A leucine on a helix of NosJ, flanked in sequence by a serine and a glutamate, was the most distinctive residue of this site, with side chains from two of the binder's helices gathered around it. NosJ is an Actinomycetes protein, and the binder was a 72-residue, three-helix minibinder. All structures and outcomes here came from computation, and no binding was measured.

The target sequence, possibly one domain of the protein: MTSQRTTPRTPDGVPDLQEELAGLLQEDDPRRRLDSLETVVVLSYFARQAPGRTLPELPDAPRTIEGWVTWADQRSSAS

The starting binder: SMTREEIGRAALRILALEREARRTGDPALAEEVRRGKRELDRQMREFEREEASEEELFAFLVDYYIRNGPEQ

In silico complex, binder last:
């Protein structure tokens, strides 16, 4: 009997960021515009995950979960 | 008008209520969250106009949430 593994993680143990943010915000639509408080939550998430990581300034901060995933991917690649 | 610390506490309360509202599907909680967010937005705009830039307030709120918000 095959067990269900419903973890939000990729096969190499790296969390699926879109799923992580969706769970964090309890938001299923990655294109919905996030409000100011939701943006604080996402900024806090990244600050906790990688202390010292440069976070976007408010005017440049992404407005959607999808935008945050893209932002994180670009920062990871640029390192 | 509200101080920076009062805004931070209100933000924590509203976010906790929002998590509960989404978890339970309770429409009364969802309405309370919407009303609280509207009032908090008014207070944040007033604070920004009178006391600090939007960027300064958000930096404070992020730090406040890290220190006082739920664990990841």
């Amino acid at each position: 009997m095959t067990s269900q593994r419903t973890t939000p993680r990729t096969p190499d143990g790296v969390p699926d960021l879109q799923e992580e943010l969706a769970g964090l915000l309890q938001e299923d639509d990655p294109r919905r515009r996030l409000d100011s408080l939701e943006t604080v939550v996402v900024l806090s998430y990244f600050a906790r995950q990688a202390p010292g990581r440069t976070l976007p300034e408010l005017p440049d901060a992404p407005r959607t979960i999808e935008g945050w995933v893209t932002w994180a991917d670009q920062r990871s690649s640029a390192s | 008008s509200m101080t920076r610390e009062e805004i931070g506490r209100a933000a924590l309360r509203i976010l906790a209520l929002e998590r509960e509202a989404r978890r339970t599907g309770d429409p009364a909680l969802a309405e309370e969250v919407r009303r609280g967010k509207r009032e908090l937005d008014r207070q944040m705009r007033e604070f920004e106009r009178e006391e600090a830039s939007e960027e300064e307030l958000f930096a404070f709120l992020v730090d406040y949430y890290i220190r006082n918000g739920p664990e990841q």

Each variant was compared with the parent, meaning the best design up to that point. Changes always refer to the binder.

The first variant combined A11→I and E18→I in helix 1 with L40→M in helix 2, and ranked far worse. A11 had grazed the target's L37, L40 had packed against it, and E18 had sat near the like-charged target E38. No reliable pose emerged. Crowding around L37 may have outweighed any relief of repulsion, but the changes could not be separated.

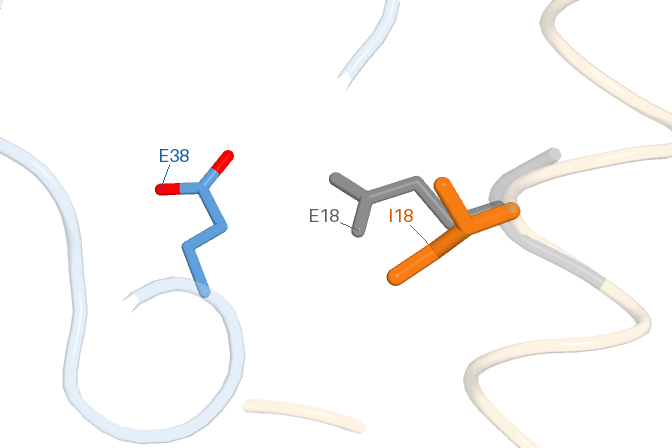
E18→I beside target E38, with the variant laid onto the parent's pose; in close-ups the old side chain is gray, the new one orange and the target's residues blue. These views use one predicted model apiece and draw its polar contacts as dashes; a bond that most other predictions lack is treated as absent in the text.

F58→D, in helix 3, was predicted to be very harmful. The phenylalanine had covered the target's S36, V40 and L58, whereas aspartate reached only L58. Binder R22 also lost its hydrogen bond to the backbone of target L25. A short, charged side chain was probably a poor match for this largely greasy patch.

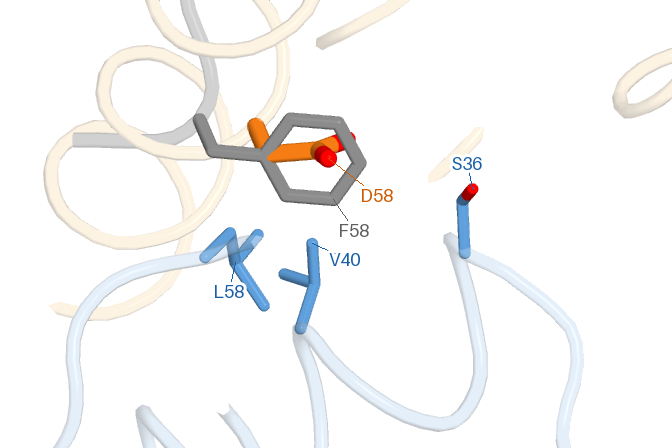
F58→D with target S36, V40 and L58.

With L15→F in helix 1, the design ranked far worse. The leucine had rested on the target's L37 and V41, and with phenylalanine the binder could not be placed confidently. Both side chains are hydrophobic, so the likely problem was fitting a rigid ring into that space.

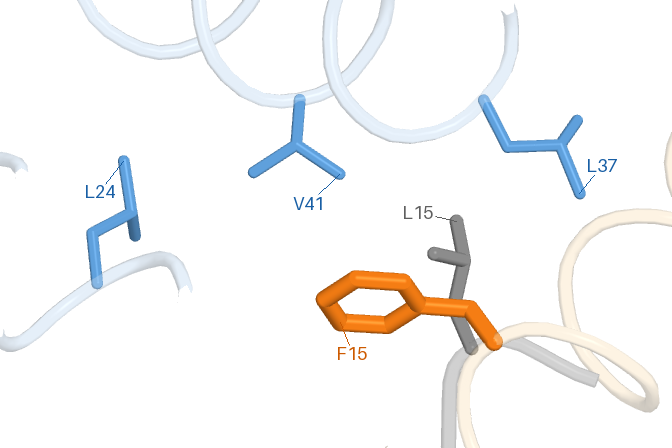
L15→F with target L24, L37 and V41.

E55→Q, in helix 3, ranked better and became the parent. The glutamate had been close to the target's E57, another negative charge. Glutamine packed against E57 and hydrogen-bonded to the backbone of target L58, while binder F58 picked up target T39 and binder Y65 picked up target V40. A neutral amide of the same length presumably removed the repulsion and let the helix settle.

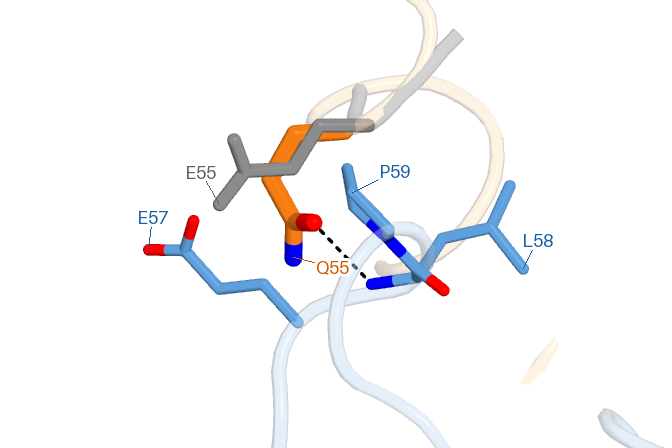
E55→Q with target E57, L58 and P59.

Together, L15→V, F58→L and the tail change E71→N were predicted to do great harm. Valine kept the target's V41 but lost L37. Leucine held only target L58, giving up T39, V40 and L43, and asparagine lost a faint touch on target R48. Binder E54 also came off target L58. Thinner packing on two helices was a plausible cause, though no single change could be blamed.

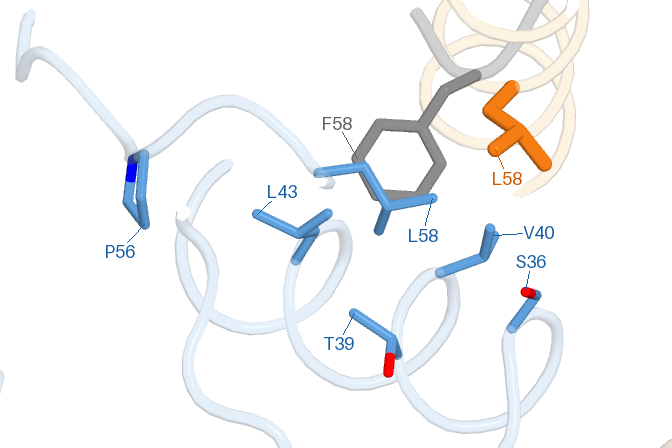
F58→L with target S36, T39, V40, L43, P56 and L58.

R22→E, in helix 1, ranked far below the parent. Arginine had formed a salt bridge with the target's E38, hydrogen-bonded to the backbone of L25 and packed on Q26, despite the nearby positive R32. The variant had no trustworthy pose. Glutamate could supply neither the salt bridge nor that hydrogen bond, and would probably repel E38.

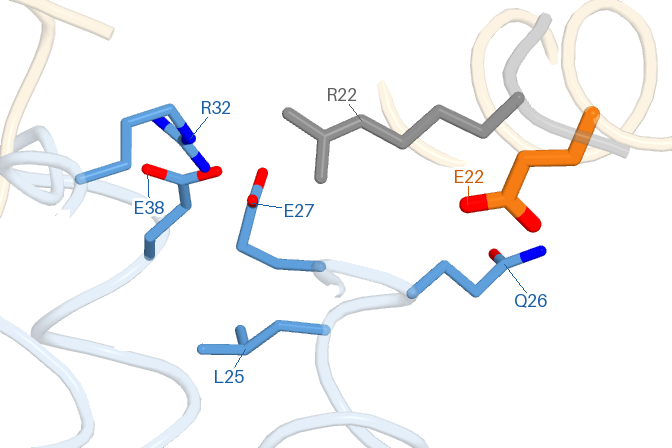
R22→E with target L25, Q26, E27, R32 and E38, the variant laid onto the parent's pose.

A variant carrying R19→H, R22→K and F58→L ranked better, and all three were carried forward. R19 had only brushed the target's Q26, but histidine packed against it and made hydrogen bonds, including one involving backbone. Lysine preserved the interactions of R22. Leucine lost target T39 and V40 while keeping L43 and L58. The new bonds to Q26 may explain the gain, although histidine was not tested alone. Evidently the ring at binder position 58 was dispensable in this combination.

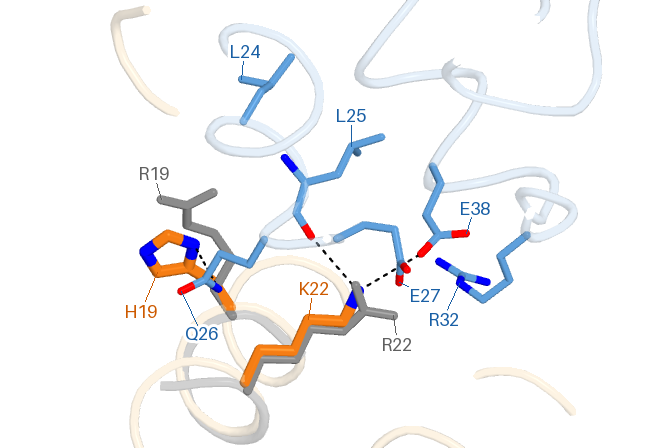
R22→K and R19→H with target L24, L25, Q26, E27, R32 and E38.

I14→M and R23→M in helix 1, plus V62→F in helix 3, were predicted to be very harmful. I14 had packed on the target's L37, R23 had skimmed Q26, and V62 had nestled against V40, L43 and S44. No dependable pose remained. A ring replacing the compact valine was a reasonable suspect, but the methionines could also have contributed.

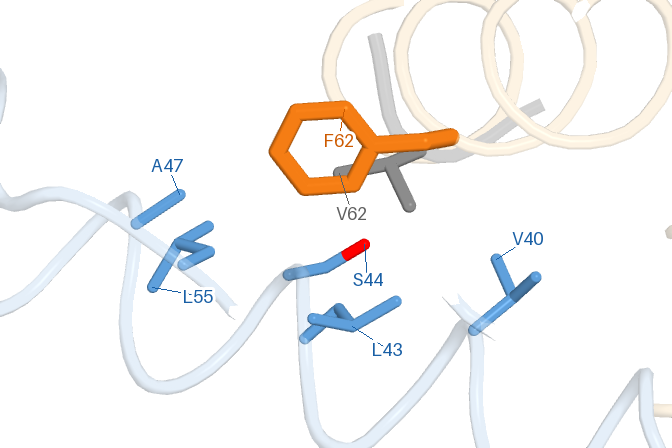
V62→F with target V40, L43, S44, A47 and L55.

K37→L, in helix 2, was predicted to be harmless but no improvement, so the parent stayed. Leucine kept the lysine's packing on the target's D35 and L37 and lost the salt bridge to D35. Elsewhere, binder A11 gained packing on target L37, binder E18 packed on target E38, and binder K22 formed a salt bridge with target E27, while binder Y65 left target V40. These gains and losses may have cancelled.

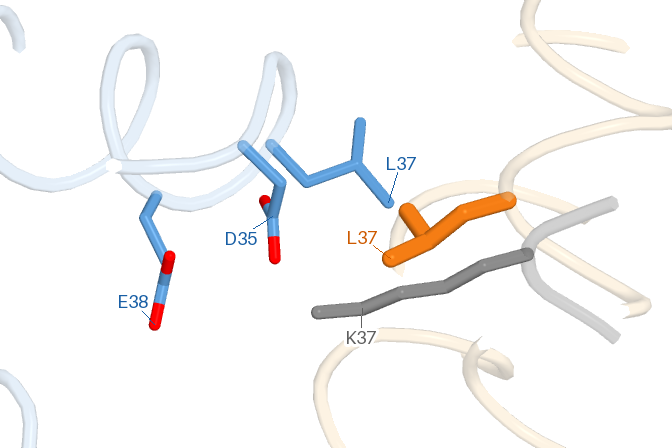
K37→L with target D35, L37 and E38.

Changing helix 3 with L58→W, V62→E and I66→W gave a design that ranked far worse. Binder L58 had packed on the target's L43 and L58, V62 on V40, L43 and S44, and I66 on S44, with a backbone hydrogen bond to R48. The prediction settled on no clear pose. Two bulky rings and a charge probably overwhelmed this close-fitting, mostly nonpolar face.

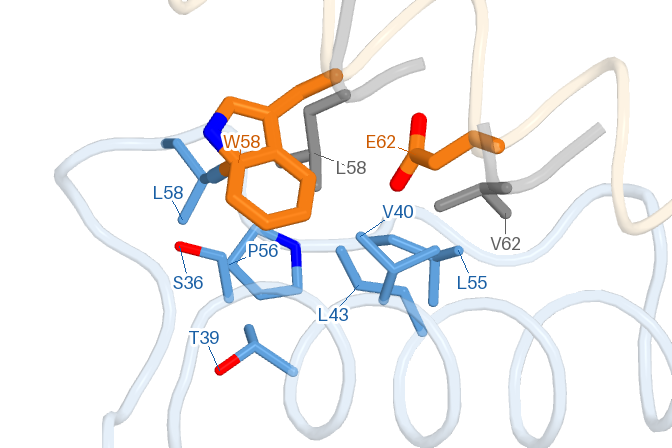
L58→W and V62→E with target S36, T39, V40, L43, L55, P56 and L58.

D63→E, also in helix 3, ranked about level with the parent and was not kept. Neither acid made steady contact with the target. Binder P70 lost its backbone hydrogen bond to target R48, which suggested that this bond mattered little.

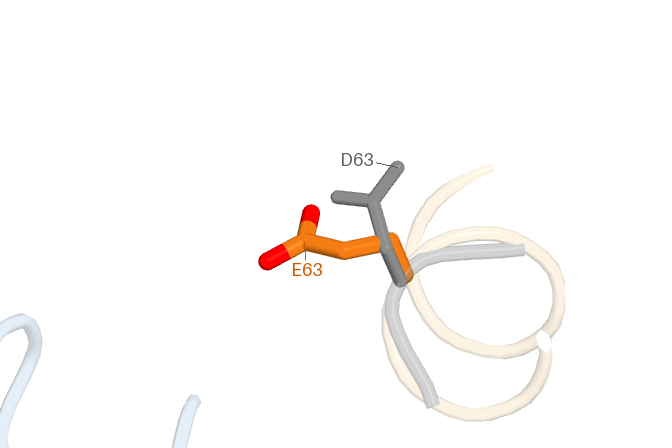
D63→E, with no target residue close enough to draw.

L61→M in helix 3, with E71→I and Q72→N in the tail, ranked far worse. The binder adopted a different pose, with methionine on the target's L43 and S44 where leucine had been on V40. Both tail residues had grazed target R48. Now isoleucine lay on target S36 and L37, and asparagine had no stable partner. A greasy tail may have competed for the patch the helices had occupied.

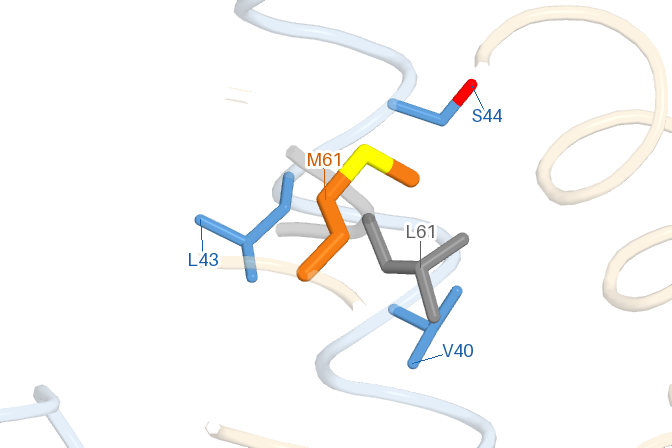
L61→M with target V40, L43 and S44, the old binder laid onto the new pose.

The charge reversal E54→K, in helix 3, was predicted to be very harmful. Glutamate had packed on the target's L58, whereas lysine made no lasting contact, and binder Y65 lost target V40. The helix may have shifted, but these contacts did not fully explain so large a drop.

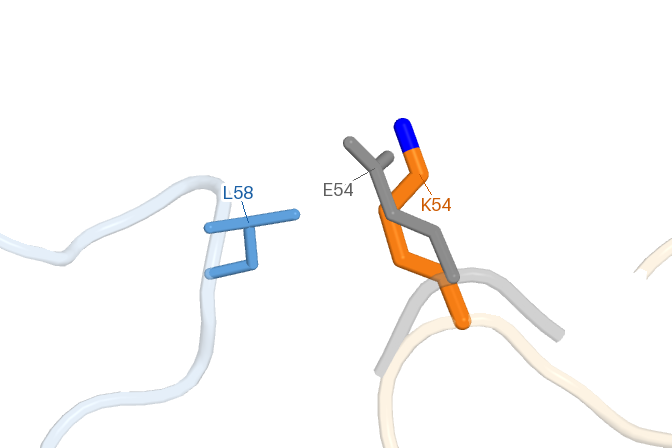
E54→K with target L58.

On its own, L61→M ranked worse, though less severely than with the tail changes. Both side chains packed on the target's V40, so the contacts offered no explanation. Branched leucine may simply have filled the space better than flexible methionine.

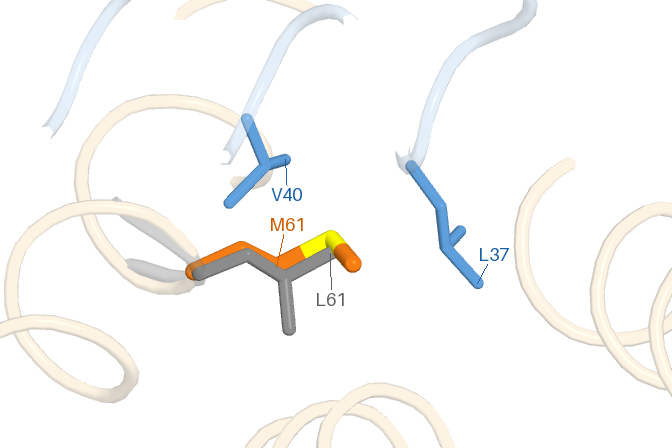
L61→M with target L37 and V40.

K22→S ranked far worse than the parent. Serine lost the salt bridge to the target's E38 and the hydrogen bond to the L25 backbone, and only just reached Q26. The loosening spread: binder H19 lost its backbone hydrogen bond with target Q26, binder K37 its packing on target L37, and binder L58 its hold on target L43. Taken with arginine, lysine and glutamate, this pointed to a need for both reach and positive charge.

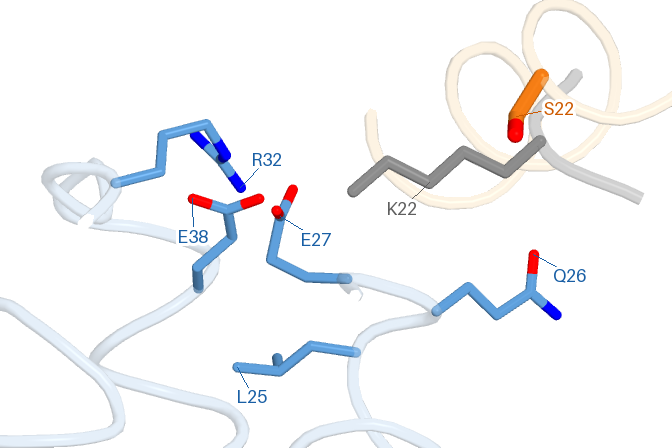
K22→S with target L25, Q26, E27, R32 and E38.

P27→E, A30→L and G36→A, all in helix 2, were predicted to be helpful and were kept as the new parent. None of these positions had steady target contact before or after, but binder A11 gained packing on target L37. Replacing glycine and proline can stabilize a helix, so the benefit may have come through the binder's own fold, with each change's share unknown.

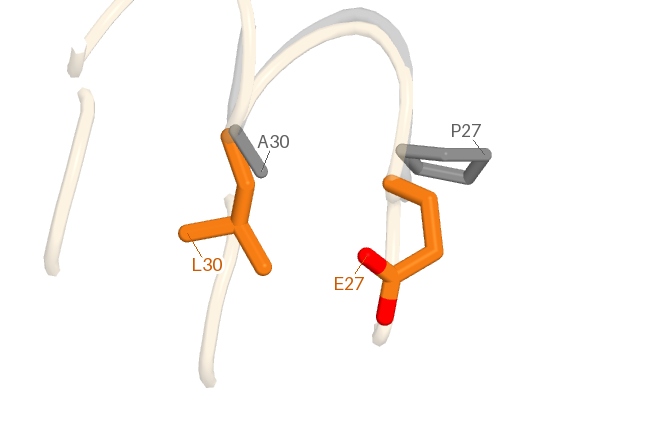
P27→E and A30→L, with no target residue close enough to draw.

In helix 1, the combination of I14→M, K22→F and R23→P ranked far worse. I14 had rested on the target's L37, K22 had engaged L25, Q26 and E38, and R23 had lightly touched Q26. No convincing pose was found. Phenylalanine could not replace lysine's polar bonds and proline may have distorted the helix, while methionine's role remained unresolved.

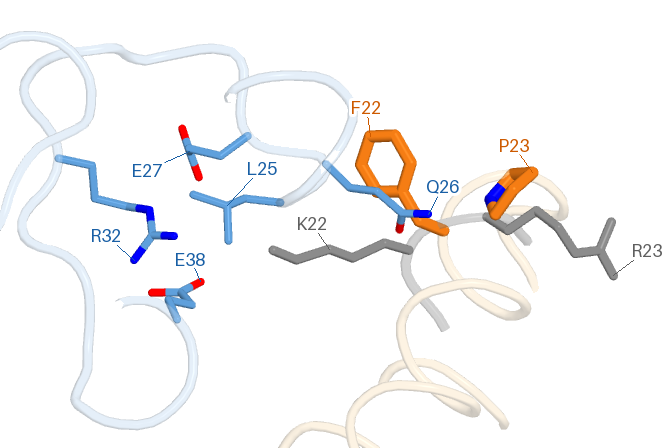
K22→F and R23→P with target L25, Q26, E27, R32 and E38.

The best design overall carried R19→H, R22→K, P27→E, A30→L, G36→A, E55→Q and F58→L. It ranked far better than the start, with a confidently predicted interface.

Its sequence: SMTREEIGRAALRILALEHEAKRTGDEALLEEVRRAKRELDRQMREFEREEASEQELLAFLVDYYIRNGPEQ

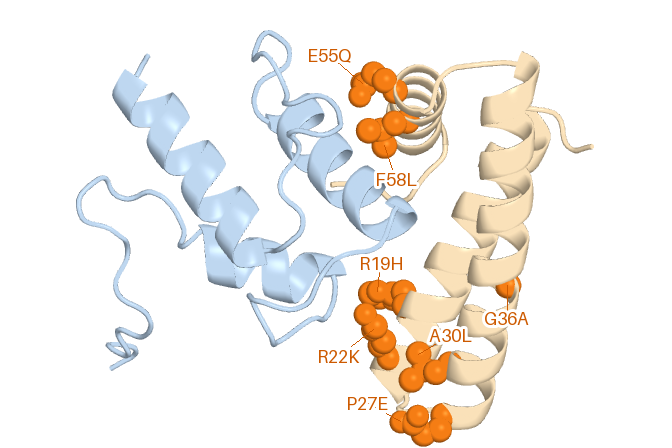
The final complex, with the target pale blue, the binder pale orange and side chains that differ from the start as orange spheres.

For this target, the predictions favored moderately sized hydrophobic side chains along the helix running from L37 to S44. Binder A11, I14, L15 and L40 surrounded target L37, joined by K37, where leucine did about as well. Binder L58, L61, V62, Y65 and I66 covered target V40, V41, L43 and S44.

At the edges, they favored a long, positive side chain at binder position 22 to reach target E38 and the L25 backbone, and neutral glutamine at 55 beside target E57. Glutamate was preferred to lysine at 54. Histidine at 19, facing target Q26, and the helix-friendly changes in helix 2 also appeared in improved designs, though only in combinations.

The clearest things to avoid in the binder were a ring at 15, an acid at 22 or 58, a short side chain at 22, lysine at 54 and, less severely, methionine at 61. Bulky rings at 62 or 66 and a greasy tail also looked unfavorable, but each was seen only alongside other changes.